# Side-chain replacements in a minibinder against bacterial thioredoxin

The starting design is a four-helix minibinder of 78 residues. Its first two helices and their connecting loop sit against bacterial thioredoxin, a small redox protein.

Target: MAIEVTNDSFQETLGANDLVLVDFWAPWCGPCKAMLPRLEELSTKVEGKAVVAKCNVDESPAPAQQYGVRSIPTLILFKKGQAVEQWVGVQEVATLEEKILSHSA

Starting design: DARRAYEIWKFAFRLFLRSNVDVRESVEYFVRELEKLGLTRSQRRVLRKIVRVARRSGDYRELRRLMKRFLRAMKASL

In silico complex, binder last:
Amino acid sequence: MAIEVTNDSFQETLGANDLVLVDFWAPWCGPCKAMLPRLEELSTKVEGKAVVAKCNVDESPAPAQQYGVRSIPTLILFKKGQAVEQWVGVQEVATLEEKILSHSA
Amino acid sequence: DARRAYEIWKFAFRLFLRSNVDVRESVEYFVRELEKLGLTRSQRRVLRKIVRVARRSGDYRELRRLMKRFLRAMKASL
Repeated sequence: MAIEVTNDSFQETLGANDLVLVDFWAPWCGPCKAMLPRLEELSTKVEGKAVVAKCNVDESPAPAQQYGVRSIPTLILFKKGQAVEQWVGVQEVATLEEKILSHSA
Repeated sequence: DARRAYEIWKFAFRLFLRSNVDVRESVEYFVRELEKLGLTRSQRRVLRKIVRVARRSGDYRELRRLMKRFLRAMKASL
């Protein structure tokens, strides 16, 4: 299940987990809603290897600002706290899963 | 506080203008949330113009101009 991360929990989540995929979204963003069921599917497929998270940029803008997010949806894969992959727009589960697995070795 | 609200909405409008999302749906959401702040008459007048553009044309150039105007009116009330 995708977890929510906030201004206060973002860095703690990155520090506690080797691989974290973060989806930056907002309630007004129609395409972001297409990612929701895909994030749940992905979370199941990568359980034990990566944490799947979502960050509402209206409520918690600081992480999006820190990592230079200019549009949404945007997804960023963090490995040991460092951004290693980024995607702009709606993404397929297989695309995300493949990259997560390639970083989990 | 009013300064924090200003910074949040400045960022939200910036993202909206770059994200190629449904204009009417997005602006309707913005109205609901902004009215919770207790808008001045001047701010509400600009917001009504934003709604009108969103419903008629959805023209991003005009929306950007009005959103900047709205943000200036928010900043002036700080």

The binder's Leu15, Phe16, Val21, Ser26, Tyr29 and Phe30 gather around target Trp28, while its Ser19 and Ser26 form hydrogen bonds to the target's backbone. All structures and outcomes here are computed, not measured, and may be mistaken. Each mutant is made from the running best, initially the starting design, and compared with it.

## Arginine 18 to proline

Arg18, in the binder's first helix, lies against the similarly charged target Arg70. Think of proline here as a large downgrade to predicted binding. No reliable bound arrangement emerges. Proline lacks a backbone NH and probably disrupts the helix, outweighing any relief from repulsion.

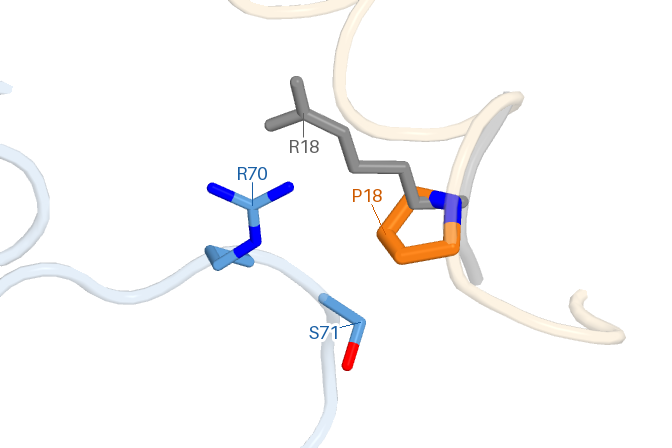
Arginine 18 to proline is overlaid on the earlier pose, with the old side chain gray, the new one orange, and target Arg70 and Ser71 blue. The close-ups each come from a single predicted structure, whose polar contacts are dashed; the description keeps to bonds found in a majority of the models.

## Serine 42 to aspartate

Binder Ser42, in the third helix, has no lasting contact with the target. With aspartate, the modelled complex seems about as tightly bound. The new side chain also stays clear of thioredoxin, which probably explains the indifference. It is not kept.

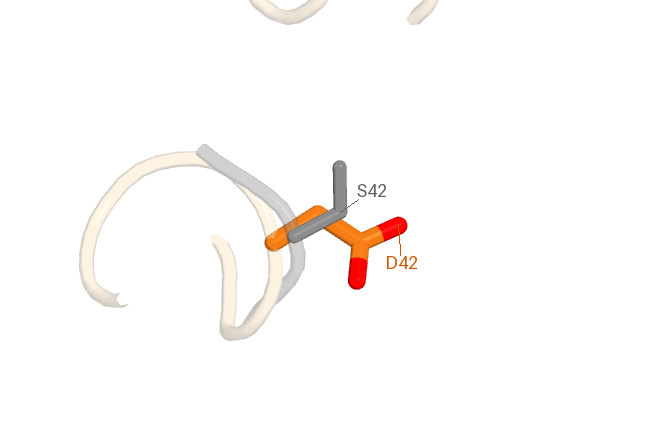
Serine 42 to aspartate is shown with no target residue nearby.

## Isoleucine 8 to lysine

Ile8, in the binder's first helix, only grazes target Asp58 and Pro61. Carrying lysine, the binder is predicted to attach more firmly, and this mutant becomes the running best. Lys8 rests against target Asp58 and forms a salt bridge with Glu59. Complementing this acidic patch apparently outweighs the loss of a bridge between binder Glu25 and target Lys33.

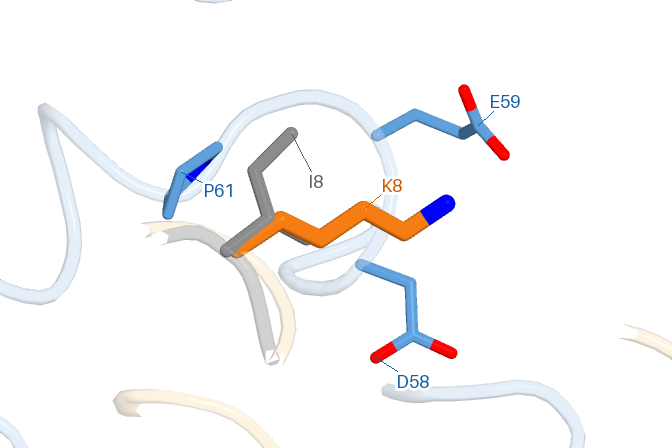
Isoleucine 8 to lysine appears beside target Asp58, Glu59 and Pro61.

## Tyrosine 29 to methionine

Tyr29, in the binder's second helix, covers target Pro27 and Trp28. The computed consequence of methionine is a loss for complex formation. It touches the same pair, while binder Lys8 shifts its packing from target Asp58 to Pro61 and other contacts form. A flexible chain may fit the two target rings less well than a flat aromatic face.

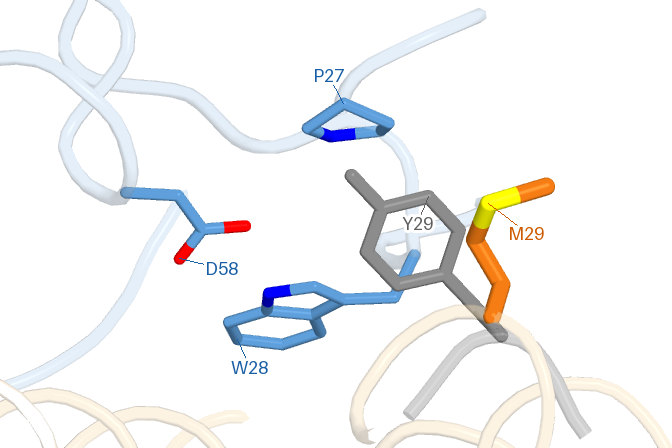
Tyrosine 29 to methionine appears with target Pro27, Trp28 and Asp58.

## Lysine 8 to glutamate

Binder Lys8 touches target Asp58 and pairs with Glu59. Think of glutamate as a severe downgrade to expected binding. The binder can no longer be placed with confidence, probably because the reversed charge repels both acidic residues.

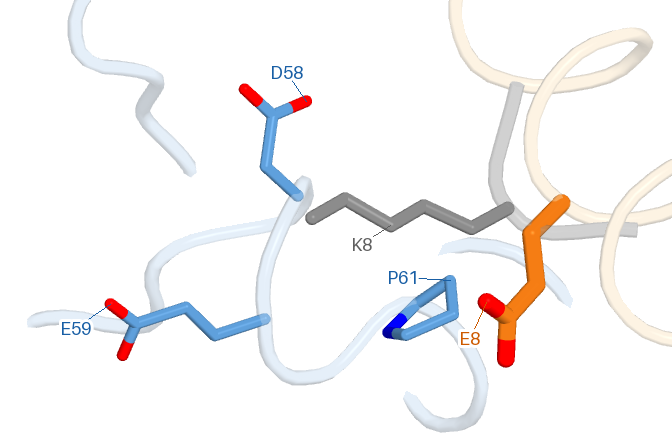
Lysine 8 to glutamate is drawn with target Asp58, Glu59 and Pro61.

## Leucine 15 to tyrosine

Leu15, in the binder's first helix, nestles among target Trp28, Val57, Arg70 and Ser71. With tyrosine, the predicted complex seems far more loosely bound. No dependable pose remains, suggesting that this enclosed site cannot accommodate a longer, hydroxyl-tipped ring.

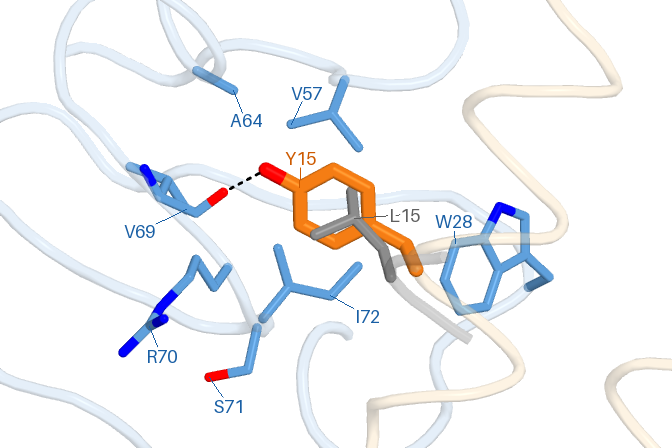
Leucine 15 to tyrosine is shown among target residues including Trp28, Val57, Arg70 and Ser71.

## Phenylalanine 11 to leucine

Phe11, in the binder's first helix, leans on a target helix at Pro61, Ala64 and Gln65. Carrying leucine, the binder is expected to attach about as firmly, and the running best stands. Leucine loses target Ala64 but reaches the other two, so an aromatic ring seems dispensable here.

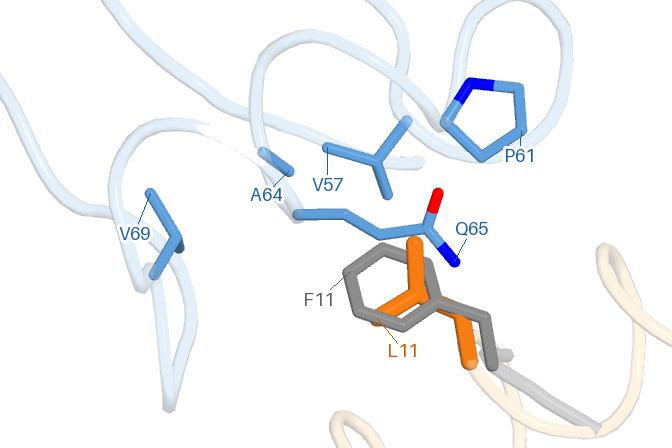
Phenylalanine 11 to leucine faces target residues including Pro61, Ala64 and Gln65.

## Asparagine 20 to aspartate

Binder Asn20 lies in the loop after the first helix, without a steady target partner. For complex formation, aspartate brings a predicted gain, and it joins Lys8 in the running best. Asp20 merely brushes target Pro31, while binder Leu15 now also reaches target Val69. The binder may settle differently, but the contacts offer no clear explanation.

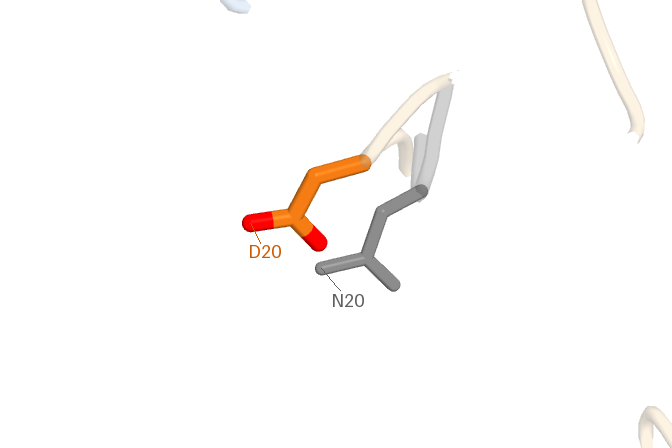
Asparagine 20 to aspartate is shown with no target residue close enough to draw.

## Phenylalanines 11 and 16 to valine, phenylalanine 30 to leucine

Binder Phe11 meets target Pro61, Ala64 and Gln65, while binder Phe16 and Phe30 both touch target Trp28. Think of these replacements together as a large downgrade to modelled binding. The smaller side chains keep their partners except target Ala64, and binder Ser19 adds target Ser71. Thinner hydrophobic packing is a plausible cause, though no single replacement can be blamed.

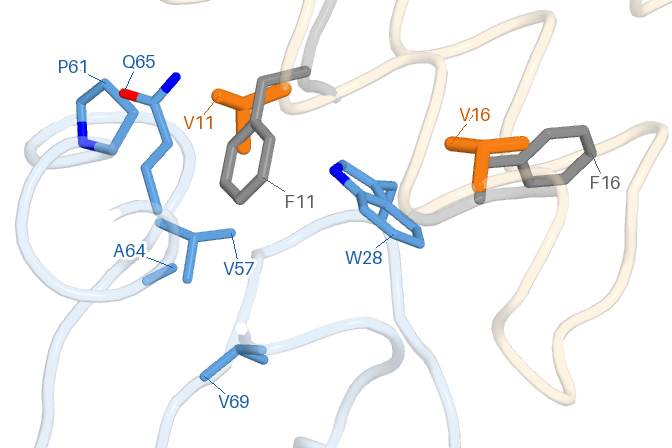
Phenylalanines 11 and 16 to valine appear with target residues including Trp28, Pro61 and Gln65.

## Alanine 73 to isoleucine

Ala73, in the binder's fourth helix, makes no persistent target contact. With isoleucine, the computed complex seems roughly as tightly bound. The added bulk finds no partner on thioredoxin either and is not carried forward.

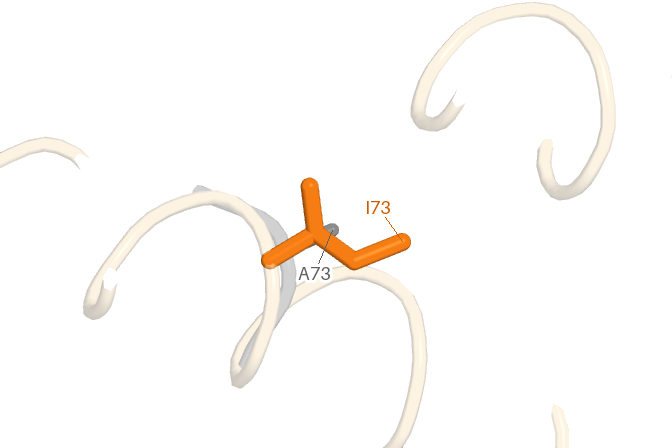
Alanine 73 to isoleucine is shown without any neighbouring target residue.

## Lysine 8 to histidine

Binder Lys8 lies along target Asp58 and bridges to Glu59. Carrying histidine, the binder is predicted to attach less firmly. His8 still touches target Asp58, but the salt bridge disappears, as does the contact between binder Leu15 and target Val69. Shorter and mostly uncharged, histidine probably complements the acidic patch less well.

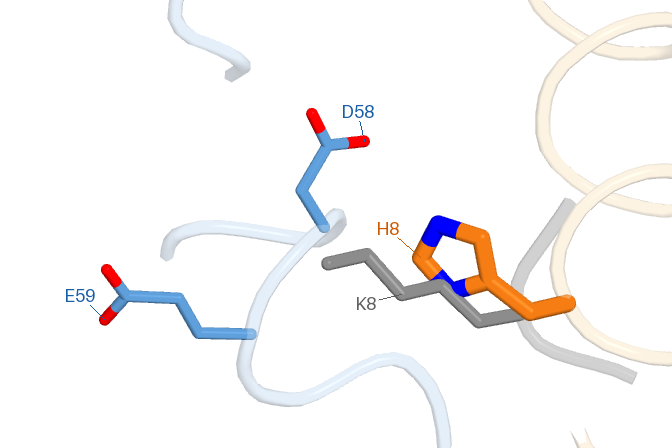
Lysine 8 to histidine appears beside target Asp58 and Glu59.

## Serine 19 to phenylalanine

Ser19, in the binder's loop, touches target Ile72 and hydrogen-bonds to its backbone. The expected consequence of phenylalanine is a heavy loss for complex formation. No convincing pose is found. The ring cannot supply serine's hydrogen bond and probably crowds the target's loop.

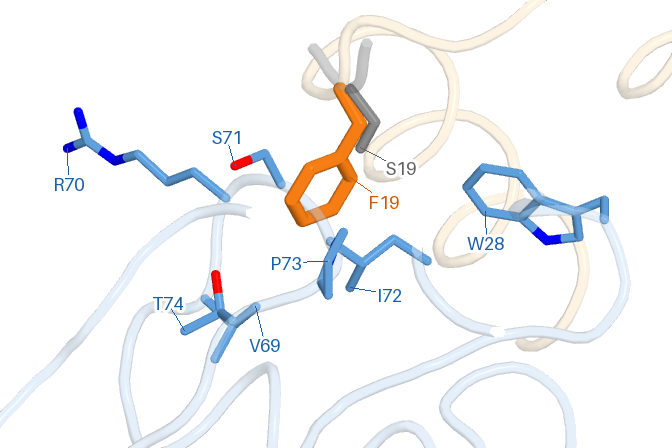
Serine 19 to phenylalanine is overlaid on the earlier pose, near target residues including Ser71, Ile72 and Pro73.

## Phenylalanine 11 to tryptophan, leucine 15 to phenylalanine, tyrosine 29 to proline

Binder Phe11 rests on the target helix bearing Pro61, while binder Leu15 and Tyr29 both meet target Trp28 and its surroundings. Think of this combination as a major downgrade to predicted binding. The binder's placement becomes uncertain. Crowding by larger rings or a proline-distorted helix could be responsible, but the effects cannot be separated.

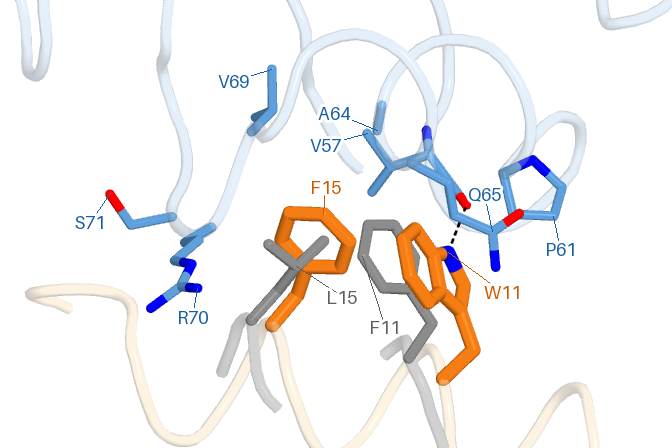
Leucine 15 to phenylalanine and phenylalanine 11 to tryptophan appear with target residues including Val57, Pro61 and Arg70.

## Alanine 12 to aspartate

Ala12, in the binder's first helix, lightly touches target Trp28 and Asp58. With aspartate, the modelled complex seems more loosely bound. Its negative charge sits close to target Asp58, and binder Ser19 loses its packing against target Ile72. Binder Lys8 gains a salt bridge and Tyr29 a hydrogen bond to that same Asp58, apparently too little to offset the repulsion.

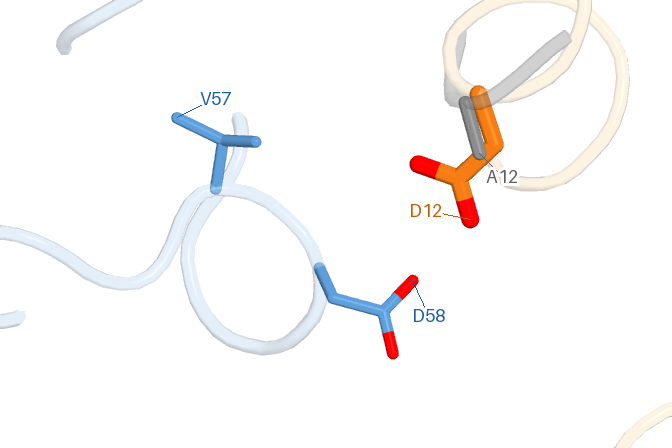
Alanine 12 to aspartate is drawn beside target Val57 and Asp58.

## Phenylalanine 11 to lysine, alanine 12 to glycine, serine 19 to alanine

Binder Phe11 covers target Pro61, Ala64 and Gln65; binder Ala12 skims target Trp28 and Asp58; and binder Ser19 bonds to target Ile72. Carrying all three replacements, the binder is expected to attach far less firmly. It has no trustworthy pose. Lost hydrophobic packing, a more flexible helix and a missing hydroxyl may each contribute.

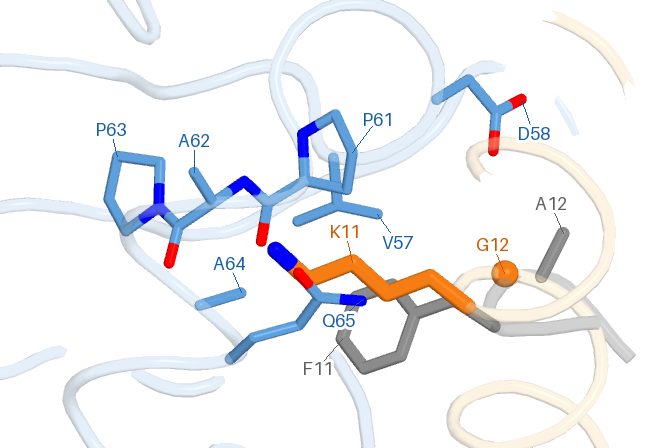
Phenylalanine 11 to lysine and alanine 12 to glycine are overlaid on the earlier pose, near target residues including Asp58, Pro61 and Gln65.

## Tyrosine 29 to valine

Binder Tyr29 lies across target Pro27 and Trp28. Valine here means a predicted loss for complex formation. Both contacts persist, as with methionine, again suggesting that the broad ring matters. Valine's branched shape also tends to suit helices poorly.

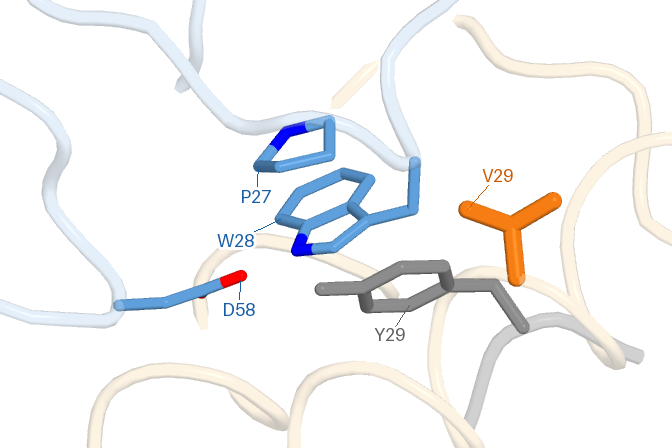
Tyrosine 29 to valine appears with target Pro27, Trp28 and Asp58.

## Glutamine 43 to methionine, tyrosine 60 to lysine, methionine 74 to tryptophan

Gln43 lies in the binder's third helix, and Tyr60 and Met74 in its fourth, all without steady target contacts. Think of this trio as an upgrade to computed binding; all three enter the running best. The new residues also stay off the interface. Binder Lys8, however, trades packing against target Asp58 for Pro61 and gains a hydrogen bond to the backbone of target Glu59. An indirect effect through the fold is possible, but the contacts do not establish it or single out one replacement.

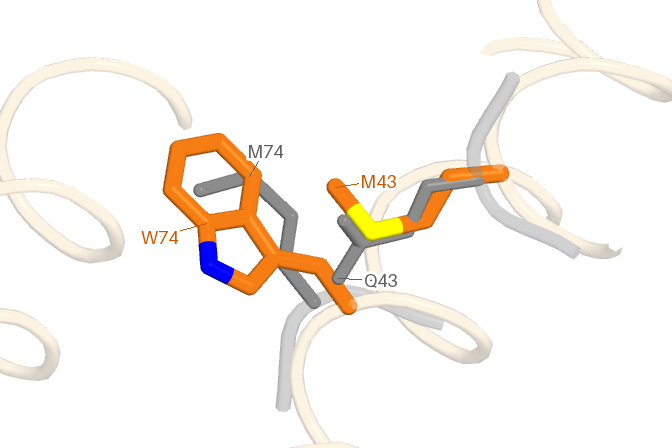
Glutamine 43 to methionine and methionine 74 to tryptophan are shown with no target residue nearby.

## Tyrosine 29 to lysine

Binder Tyr29 still rests on target Pro27 and Trp28. With lysine, the predicted complex seems much more loosely bound. Lys29 touches target Trp28 and hydrogen-bonds to the backbone of Pro27, but approaches target Lys33. Binder Lys8 also loses its backbone hydrogen bond. Repulsion between like charges probably compounds the loss of the ring.

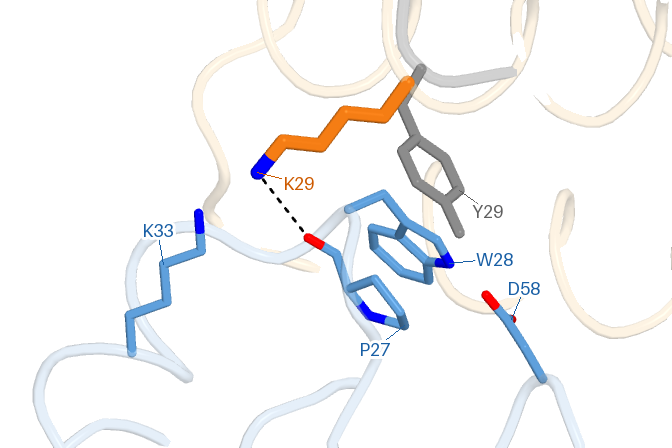
Tyrosine 29 to lysine is drawn with target Pro27, Trp28, Lys33 and Asp58.

## Arginine 14 to lysine, arginine 18 to leucine, tyrosine 29 to glycine

In the binder's first helix, Arg14 grazes target Arg70 and Arg18 lies against it; binder Tyr29 covers target Pro27 and Trp28. Carrying these replacements, the binder is predicted to attach far less firmly. Lys14 has no steady contact, Leu18 meets target Arg70 without repulsion, and Gly29 scarcely reaches target Trp28. Losing the tyrosine fits the earlier results, though its share is not isolated.

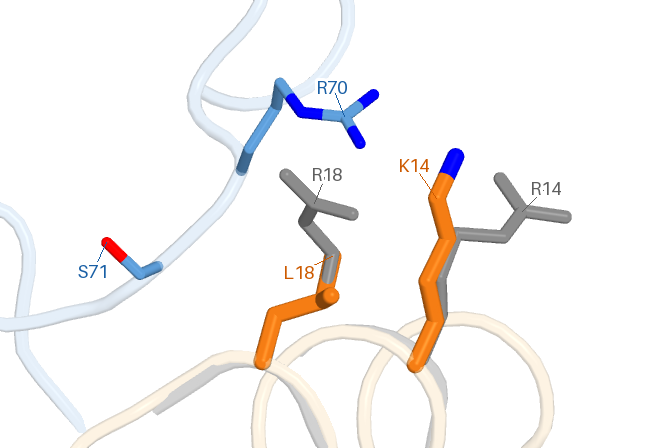
Arginine 18 to leucine and arginine 14 to lysine appear beside target Arg70 and Ser71.

## The resulting design

The overall best carries isoleucine 8 to lysine, asparagine 20 to aspartate, glutamine 43 to methionine, tyrosine 60 to lysine and methionine 74 to tryptophan. Its predicted binding is far better than that of the starting design, and its interface is modelled with confidence.

Final design: DARRAYEKWKFAFRLFLRSDVDVRESVEYFVRELEKLGLTRSMRRVLRKIVRVARRSGDKRELRRLMKRFLRAWKASL

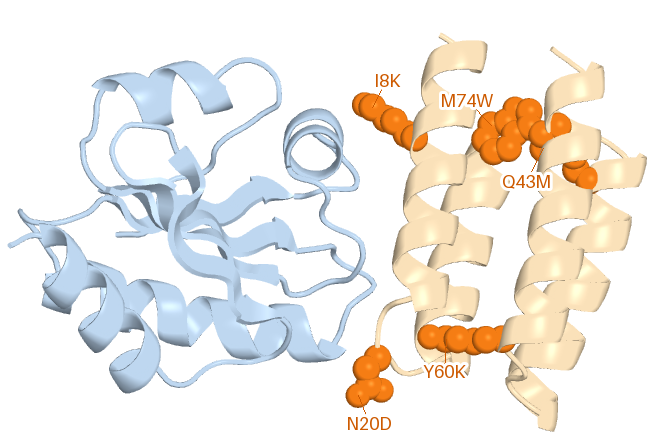
The final complex shows the target in pale blue and the binder in pale orange, with side chains that differ from the start as orange spheres.

## What thioredoxin wants from a binder

The predictions favor a hydrophobic cradle around target Trp28, with leucine at binder position 15, tyrosine at 29 and, less certainly, phenylalanines at 16 and 30. Binder position 11 accepts phenylalanine or leucine, and position 8 prefers lysine, facing target Asp58 and Glu59. Small serines at binder positions 19 and 26 supply hydrogen bonds to the target's backbone, although 26 is untested. Binder Asp20 and the trio of Met43, Lys60 and Trp74 are favored for unclear reasons.

In the binder, the predictions disfavor negative charge at 8 or 12, lysine at 29, bulky rings at 15 or 19, proline in the contacting helices, and shrinking several interface aromatics at once.